Substitutions in a minibinder against a response regulator

The target was a response regulator, possibly a single domain of it: MKFDPLIAQIIVARNFDHFTTSDVRSAYIALKKDPSIDPIHVRRKIYSELLKLVKKGWLKKLISNKKGFTRFSKTEAFNVETITLKSKLEARNEMDELNNQRPKLLEKLNKYKAEMLLNIGESEAYKELYLEFPELVDEIQPKYNKARDNNTKVLGKIKAIESLLKLNGSVEEI

The starting design was a 64-residue helical minibinder: MTERERRRAFYAGFSRAGLEADVEDTEGFIRIFAGDTDPEVRANLEVARRDLREMREVLAEEDQ

The predicted pose of the binder on its target:
């Protein structure tokens, strides 16, 4: 289960209790420092996250007769270390998954590099045929162009995998 | 006609966009395989470097 680490940071503060969604939103916006934030979207996101903790019994919802003034208070089950650890474990699991996929990504990279080499050989063969039989240019040039187009696609696939491997490599280096 | 002159004629027959795509493909091949030690791959790299040089010459003439 995913829990927003910035919201976790806000609510684990020792003196942050008996709060509203708007209290959390004010702190969230101040910490995020992103002028493009939609306050309505953020409030909905925060409320949804707080309700997860109510369902777990870590917060209780103090209902007011006035709508929009719902307060949340921390229960005995609210544990700073548990909430913080759970957020870190989810980040670690994502990192482990990327590392687990690295051998498969390298295998795909090697496959596409082999395909690129074959396509280069094909296109070079058409150039050699043109040099020997220039009168066949109308037959050769479309075939050359197709081999080139295939090679361009393979290059795009290689670039995509290299982008993921650089991300994976950076993680491993840390 | 020399082989070099025939290769230049081949490249001059492409659209500019087609020749630019060839340049990008050739640059990509050289980058990806630069560290490969296989003699056949190294021979292909030498051909690719020649072709890249000649394609760039054709593109530069079209900018005149």
């Amino acid at each position: 289960m995913k829990f927003d680490p910035l919201i976790a940071q806000i609510i684990v503060a020792r003196n942050f209790d008996h709060f509203t969604t708007s209290d959390v939103r004010s702190a969230y916006i101040a910490l995020k420092k992103d002028p493009s934030i939609d306050p309505i979207h953020v409030r909905r996101k925060i409320y949804s996250e707080l309700l997860k903790l109510v369902k777990k019994g870590w917060l209780k919802k103090l209902i007011s007769n006035k709508k929009g003034f719902t307060r949340f208070s921390k229960t005995e089950a609210f544990n700073v270390e548990t909430i913080t650890l759970k957020s870190k474990l989810e980040a670690r699991n994502e990192m482990d998954e990327l590392n687990n996929q690295r051998p498969k990504l390298l295998e795909k990279l090697n496959k596409y590099k082999a395909e690129m080499l074959l396509n280069i050989g094909e296109s070079e063969a058409y150039k050699e045929l043109y040099l020997e039989f220039p009168e066949l240019v109308d037959e050769i040039q479309p075939k050359y162009n197709k081999a080139r187009d295939n090679n361009t696609k393979v290059l795009g696939k290689i670039k995509a995998i290299e982008s993921l491997l650089k991300l994976n490599g950076s993680v491993e280096e840390i | 006609m020399t082989e070099r002159e025939r290769r230049r004629a081949f490249y001059a027959g492409f659209s500019r966009a087609g020749l630019e795509a060839d340049v990008e493909d050739t640059e990509g091949f050289i980058r990806i395989f630069a560290g490969d030690t296989d003699p056949e791959v190294r021979a292909n790299l030498e051909v690719a470097r020649r072709d890249l040089r000649e394609m760039r010459e054709v593109l530069a003439e079209e900018d005149q």

All structures and binding outcomes here were computed, and none was measured. Residues numbered up to 64 belong to the binder, and those above 100 to the target.

The binder lay across a mostly helical surface. In its first helix, Arg6 and Arg7 met Leu131, while Phe10 rested against Lys127, Tyr130 and Tyr144. Its second helix began with polar contacts, Asp22 to Tyr144 and Arg148 and Asp25 to Thr152, and ended with Phe29, Ile32 and Phe33 covering a largely nonpolar patch around Met116, Leu117 and Ile120. The third helix placed Val41 by Leu117 and Asp51 by Lys127. Each step was built on and compared with the baseline, the highest-ranked design up to that point.

Step 1. Two substitutions were made in helix 2, Ala21 to Leu and Phe33 to Tyr. Ala21 had grazed Arg148, and Phe33 had lain against Lys113, Met116 and Leu117. The pair was predicted to be neutral and was not kept. Leu21 stayed peripheral. Tyr33 hydrogen-bonded to the Lys113 backbone but left Met116, and Val41 left Leu117, so a polar gain may have offset lost packing.

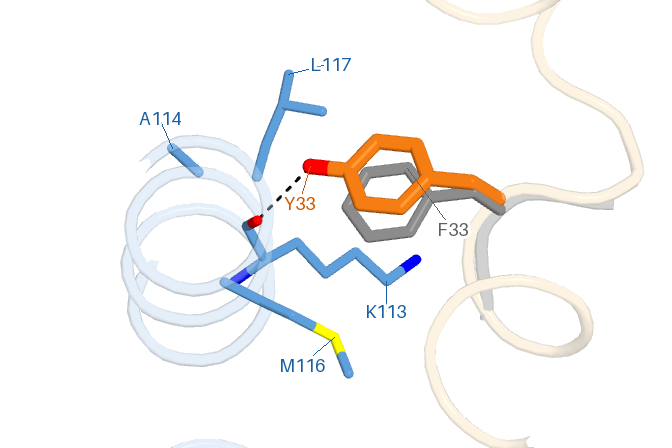
Phe33 to Tyr near Lys113, Met116 and Leu117, with the old side chain gray, the new one orange and target residues blue. Dashes in these pictures mark polar contacts in a single prediction; a bond that most other predictions lack is treated as absent in the text.

Step 2. Tyr11 to Trp replaced a helix 1 residue that lay against Lys127 and hydrogen-bonded to it. The design ranked about level, and the baseline stood. Trp11 lost the bond but contacted both Lys127 and Tyr144, while Phe14 reached Asn145. The tyrosine hydroxyl appeared dispensable.

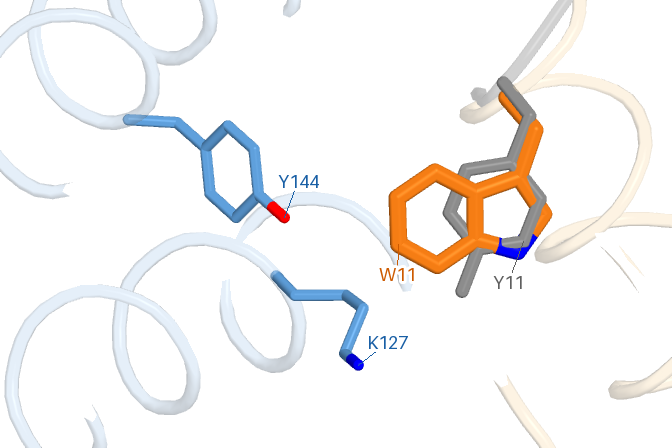
Tyr11 to Trp beside Lys127 and Tyr144, with the old binder superimposed on the new pose.

Step 3. Phe14 to Asn, in the loop after helix 1, came with Ala21 to Ser. Phe14 had leaned on Gln141 and Tyr144, and Ala21 had skimmed Arg148. This was a better predicted binder and became the baseline. Both new residues made only faint contact, Asn14 with Gln141 and Asn145, and Ser21 with Thr152. Arg148 exchanged its hydrogen bond to the Gly18 backbone for bonds to Thr26 and the Asp22 backbone, while Asp22 lost packing with Tyr144. Small polar residues may have let helix 2 settle around Arg148, though neither substitution was tested alone.

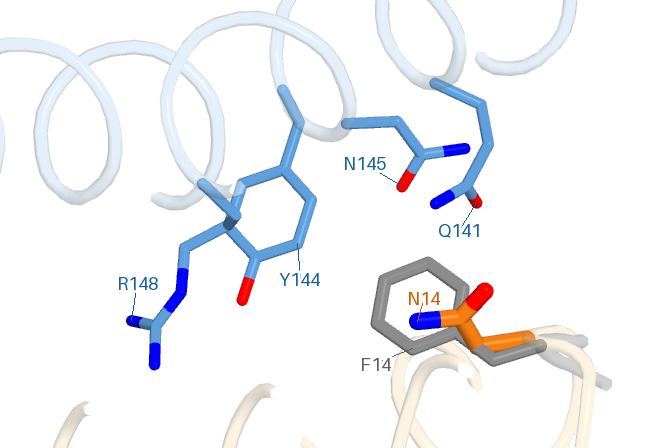
Phe14 to Asn near Gln141, Tyr144, Asn145 and Arg148.

Step 4. Phe10 to Ser changed the helix 1 residue nestled among Lys127, Tyr130, Gln141 and Tyr144. The design ranked far lower and was discarded. No reliable bound arrangement emerged, so new contacts could not be assigned. Serine presumably left empty a site where the ring had been anchoring the helix.

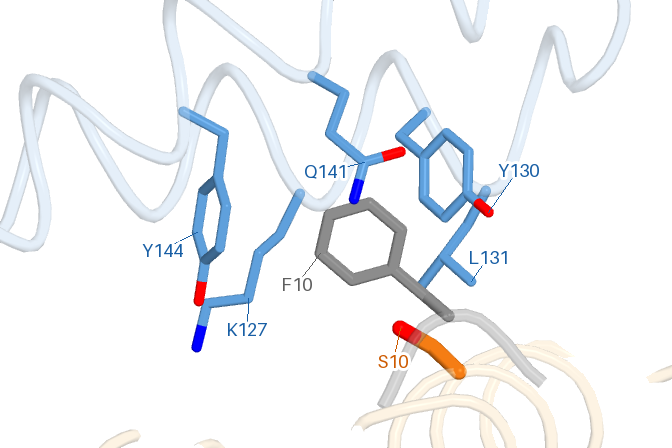
Phe10 to Ser among Lys127, Tyr130, Leu131, Gln141 and Tyr144.

Step 5. Asp25 to Asn altered a helix 2 residue that touched and hydrogen-bonded to Thr152. The substitution was predicted to be beneficial and was carried forward. Asn25 bonded to both Asn151 and Thr152 and lay against Arg148. Asn14 gained a bond to Asn145 and Asp22 regained its packing with Tyr144, though Tyr11 loosened from Lys127. An uncharged side chain probably suited this position because it costs less to shield from water than a carboxylate.

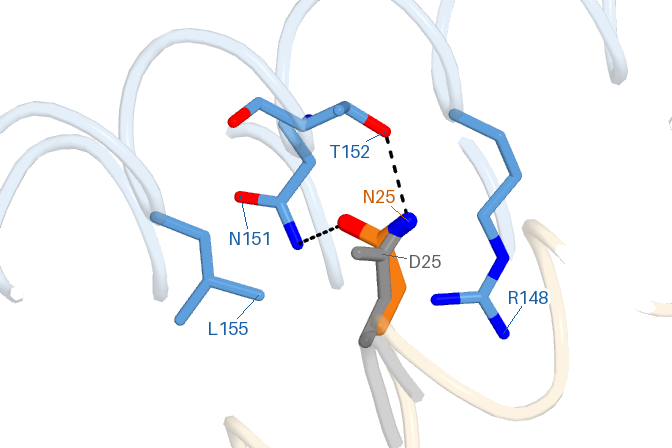
Asp25 to Asn near Arg148, Asn151, Thr152 and Leu155.

Step 6. Arg7 to Tyr in helix 1 was combined with Ile32 to Met in helix 2. Arg7 had rested on Leu131, and Ile32 on Lys113, Met116 and Ile158. The result was predicted to bind worse and was dropped. Both replacements kept the same partners, but Asn14 switched its bond from Asn145 to Gln141, Asn25 lost Asn151, and Phe10 lost Gln141. The binder may have shifted a little, and the contacts did not show which substitution was responsible.

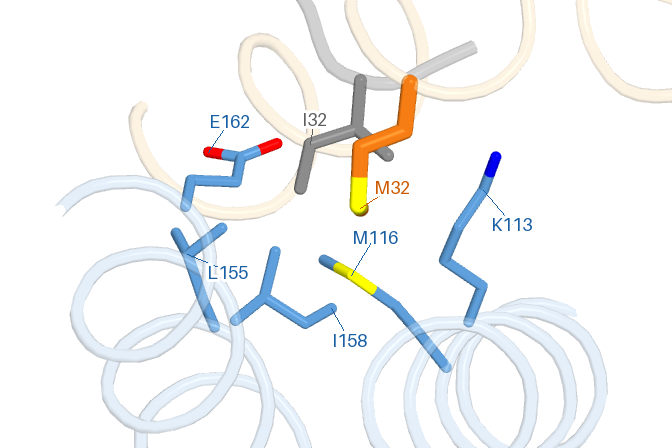
Ile32 to Met near Lys113, Met116, Ile158 and Glu162.

Step 7. Tyr11 to Phe was paired with Val47 to Ile in helix 3. In this baseline, Tyr11 only brushed Lys127, as Val47 did Glu124. The ranking hardly moved, and neither was adopted. Phe11 and Ile47 made the same faint contacts, as expected for conservative changes at the rim.

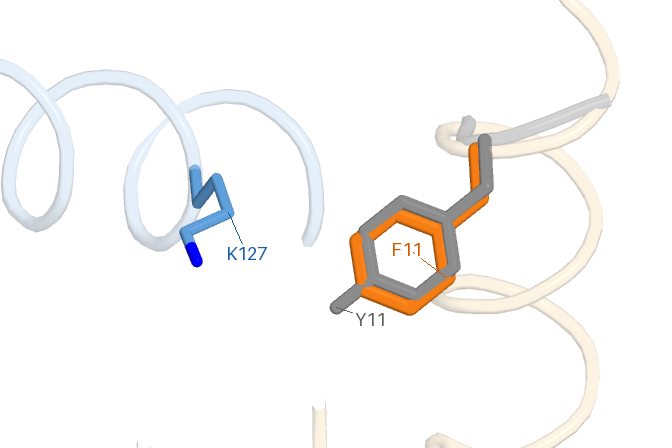
Tyr11 to Phe beside Lys127.

Step 8. Glu3 to Lys reversed a charge early in helix 1, where the glutamate had glanced off Leu131. It was predicted to be neutral and was left out. Lys3 was equally marginal, and with no charged partner in contact, the sign of the charge seemed unimportant.

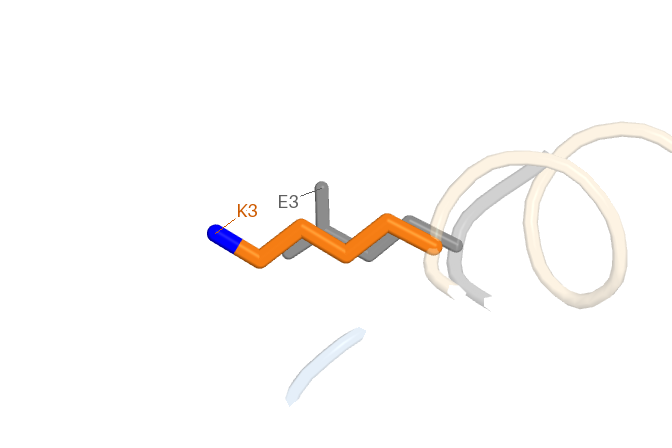
Glu3 to Lys, with no target residue near enough to draw.

Step 9. Arg7 to Gly was made with Asp51 to Leu in helix 3. Arg7 had covered Leu131, and Asp51 had formed a salt bridge with Lys127 while sitting near the like-charged Glu124. A much poorer predicted binder resulted, and the baseline stayed. Gly7 and Leu51 scarcely reached the target, Arg6 lost its bond to the Leu131 backbone, and the binder's Arg50 now lay near the positive Lys127. Losing the salt bridge could have hurt, as could placing a flexible glycine in a helix.

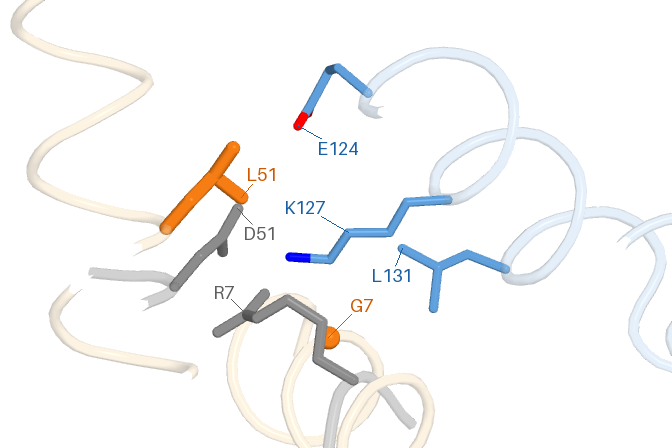
Asp51 to Leu and Arg7 to Gly near Glu124, Lys127 and Leu131.

Step 10. Ala9 to Ser and Phe10 to Lys changed neighbors in helix 1. Ala9 had just reached Tyr130, and Phe10 had sat among Lys127, Tyr130, Gln141 and Tyr144. The pair was predicted to be strongly deleterious and was rejected. Ser9 remained marginal, while Lys10 touched Lys127 and Leu131 but neither tyrosine. Given step 4, losing the ring was the likelier cause.

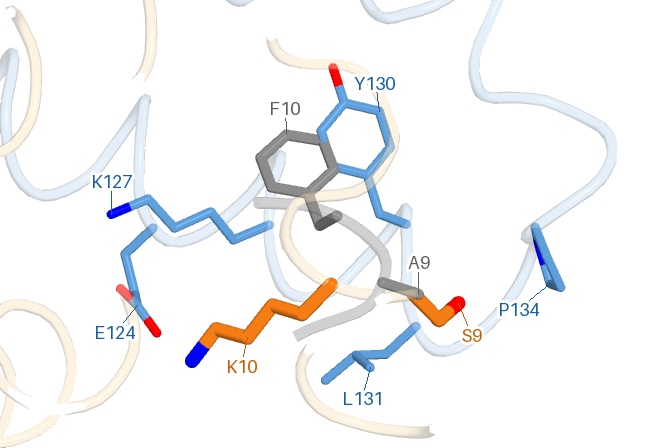
Phe10 to Lys and Ala9 to Ser near Lys127, Tyr130 and Leu131, with the old binder superimposed on the new pose.

Step 11. Arg6 to Val replaced a helix 1 residue that touched Pro134 and hydrogen-bonded to the Leu131 backbone and, through its own backbone, to Tyr130. Predicted binding was essentially unchanged, and Arg6 was retained. Val6 rested against Tyr130 and Leu131, and Ser21 gained a bond to Arg148. Nonpolar contact apparently could stand in for the arginine's bonds.

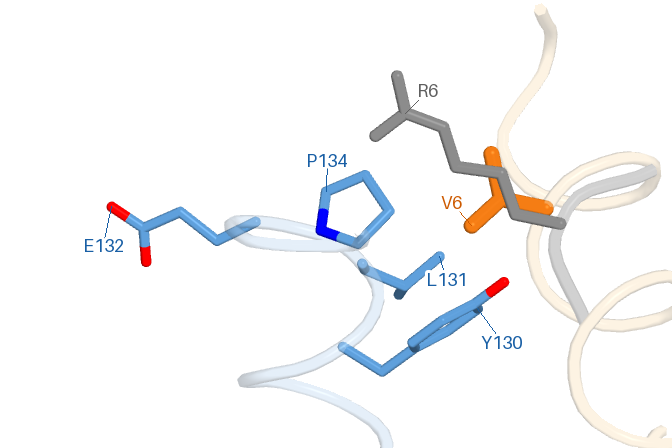
Arg6 to Val near Tyr130, Leu131 and Pro134.

Step 12. Glu24 to His and Phe29 to Glu both fell in helix 2. Glu24 had formed a salt bridge with Lys159, and Phe29 had spanned Met116, Leu117 and Ile120. The design ranked alongside the baseline and did not replace it. His24 only grazed Leu155, and Glu29 kept Ile120 alone. The contacts did not explain why these losses were tolerated.

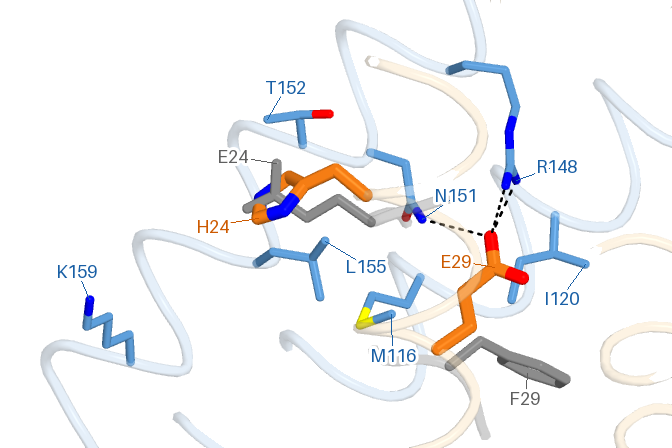
Phe29 to Glu and Glu24 to His near Met116, Ile120, Leu155 and Lys159.

Step 13. Gly18 to Arg in helix 2 accompanied Asn44 to Leu in helix 3. Neither original residue had been in consistent contact with the target. The design ranked higher and became the baseline. Arg18 lay against Asn145 and formed a salt bridge with Asp149, while Leu44 lightly met Leu117 and Ile120. Gln141 gained bonds to Asn14 and the Phe10 backbone. Charge pairing, added nonpolar cover and a steadier helix without glycine were all plausible contributors, but could not be separated.

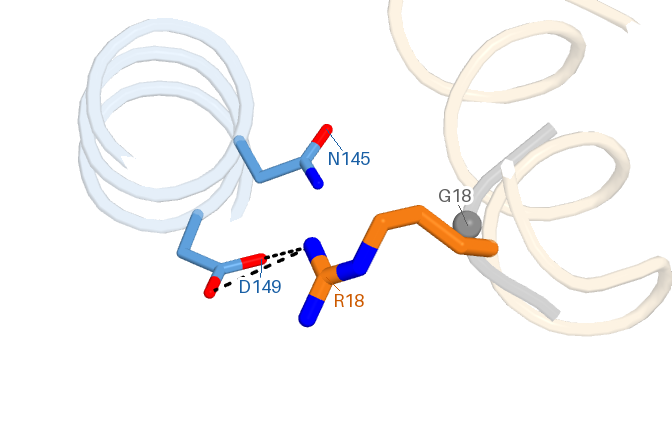
Gly18 to Arg beside Asn145 and Asp149.

Step 14. Asn25 to Ser shortened a residue that was hydrogen-bonded to Asn151, Thr152 and the Arg148 backbone. The substitution was predicted to be neutral and was not taken up. Ser25 bonded only to Arg148, Asp22 lost Tyr144, and Arg18 gained a bond to the Asn145 backbone. This suggested that step 5 had owed more to removing a charge than to asparagine's particular bonds.

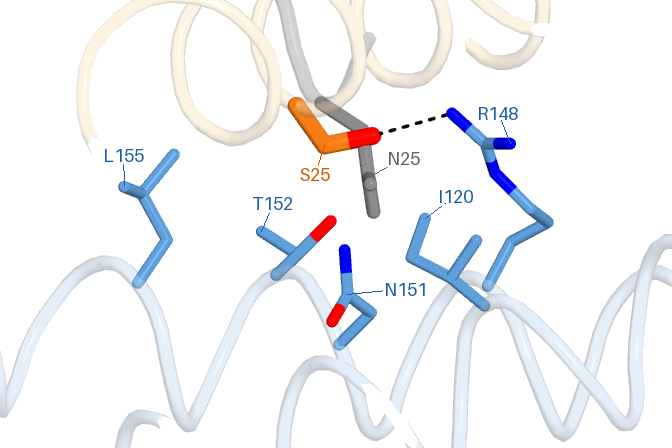
Asn25 to Ser near Arg148, Asn151 and Thr152.

Step 15. Ala9 to Leu and Ser21 to Asn enlarged residues that had skimmed Tyr130 and Thr152, respectively. The design was predicted to bind about as well, and the baseline held. Leu9 stayed marginal. Asn21 hydrogen-bonded to Thr152, but Arg6 lost its bond to the Leu131 backbone. Both positions seemed to be permissive edge sites.

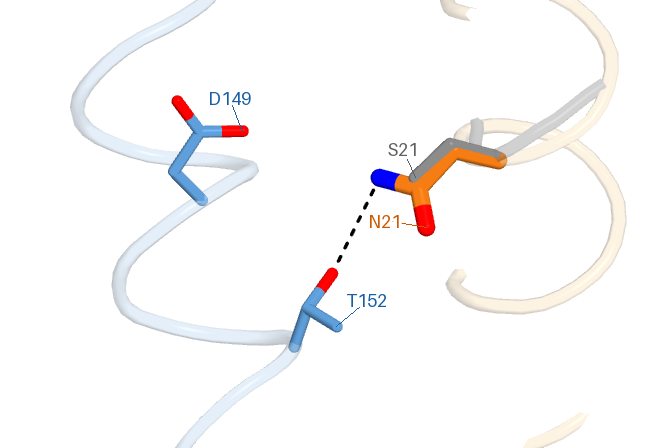
Ser21 to Asn near Asp149 and Thr152.

Step 16. Tyr11 to Leu was combined with Phe29 to Tyr. Tyr11 had again been resting against and bonded to Lys127, and Phe29 had covered Met116, Leu117 and Ile120. The design ranked far lower and was set aside. Leu11 made no lasting contact, Tyr29 lost Leu117, and Asp22 lost Tyr144. Position 11 may need a ring, since Trp and Phe had been tolerated. Alternatively, the longer Tyr29 may have fitted poorly, although polarity alone was an unlikely cause given the tolerance of Glu29.

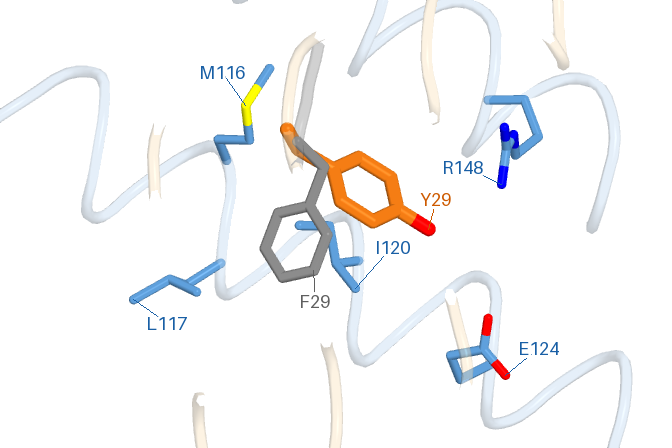
Phe29 to Tyr near Met116, Leu117 and Ile120.

Step 17. Gly13 to Ser, at the end of helix 1, came with Asn25 to Trp. Gly13 had brushed Gln141, and Asn25 had bonded to Arg148, Asn151 and Thr152. The variant was predicted to bind much worse and was not kept. Ser13 bonded to Gln141, and Trp25 reached Met116, Ile120, Asn151 and Leu155, bonding to the Asn151 backbone. However, Arg6 lost Tyr130 and Pro134, and Phe10 lost its backbone bond to Gln141. The bulky indole may have displaced the binder, or Ser13 may have disturbed helix 1.

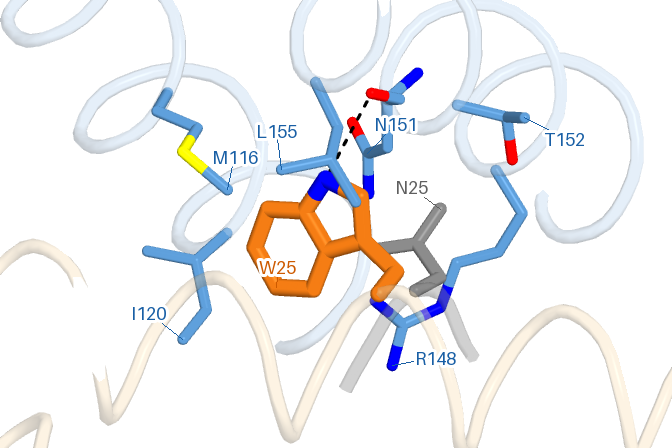
Asn25 to Trp among Met116, Ile120, Asn151 and Leu155.

Step 18. Phe10 to Gly was paired with Ile32 to Val. Phe10 had contacted Lys127, Tyr130, Val137, Gln141 and Tyr144, and Ile32 had met Lys113, Met116 and Ile158. The pair was predicted to be strongly deleterious and was discarded. Gly10 made no persistent contact, Arg6 lost its hydrogen bonds, and Val32 kept only Lys113. Removing the ring was probably enough to explain this, leaving the cost of Val32 unknown.

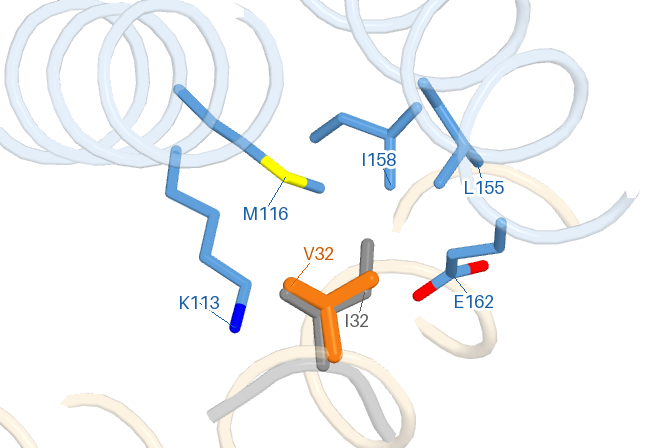
Ile32 to Val near Lys113, Met116 and Ile158.

The best design overall came from step 13 and carried Phe14 to Asn, Gly18 to Arg, Ala21 to Ser, Asp25 to Asn and Asn44 to Leu. It ranked far higher than the start, and its interface was predicted with confidence.

Its sequence was: MTERERRRAFYAGNSRARLESDVENTEGFIRIFAGDTDPEVRALLEVARRDLREMREVLAEEDQ

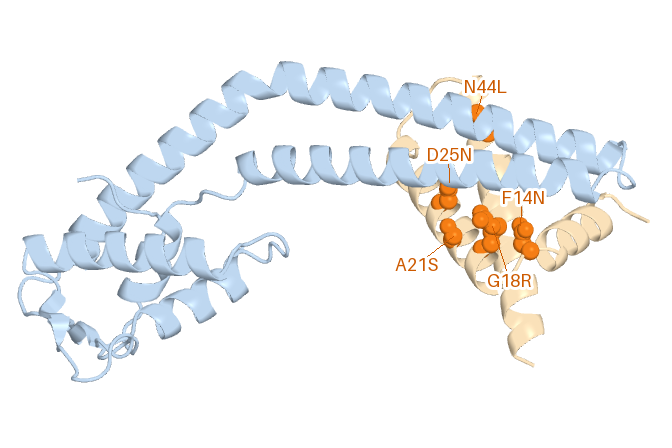
The final complex, with the target pale blue, the binder pale orange and side chains that differ from the start as orange spheres.

Against this target, the predictions favored above all Phe10, seated among Lys127, Tyr130 and Tyr144. Along the polar stretch from Gln141 to Thr152, they favored a small, uncharged polar residue at 25, and a combination of Asn14, Ser21 and Arg18, the last opposite Asp149, with Asp22 paired to Arg148. The patch around Met116, Leu117 and Ile120 was covered by Phe29, Ile32 and Phe33, with Val41 and Leu44 alongside, although Glu29 and Tyr33 were tolerated. Positions 3, 6, 9, 21 and 47 had latitude.

The predictions most clearly disfavored small or charged residues at 10, and placed Asp25 below Asn25. On weaker evidence from paired substitutions, they favored keeping Arg7, an aromatic at 11, Gly13, Ile32 and the Asp51 salt bridge to Lys127, and avoiding Trp25 and Tyr29.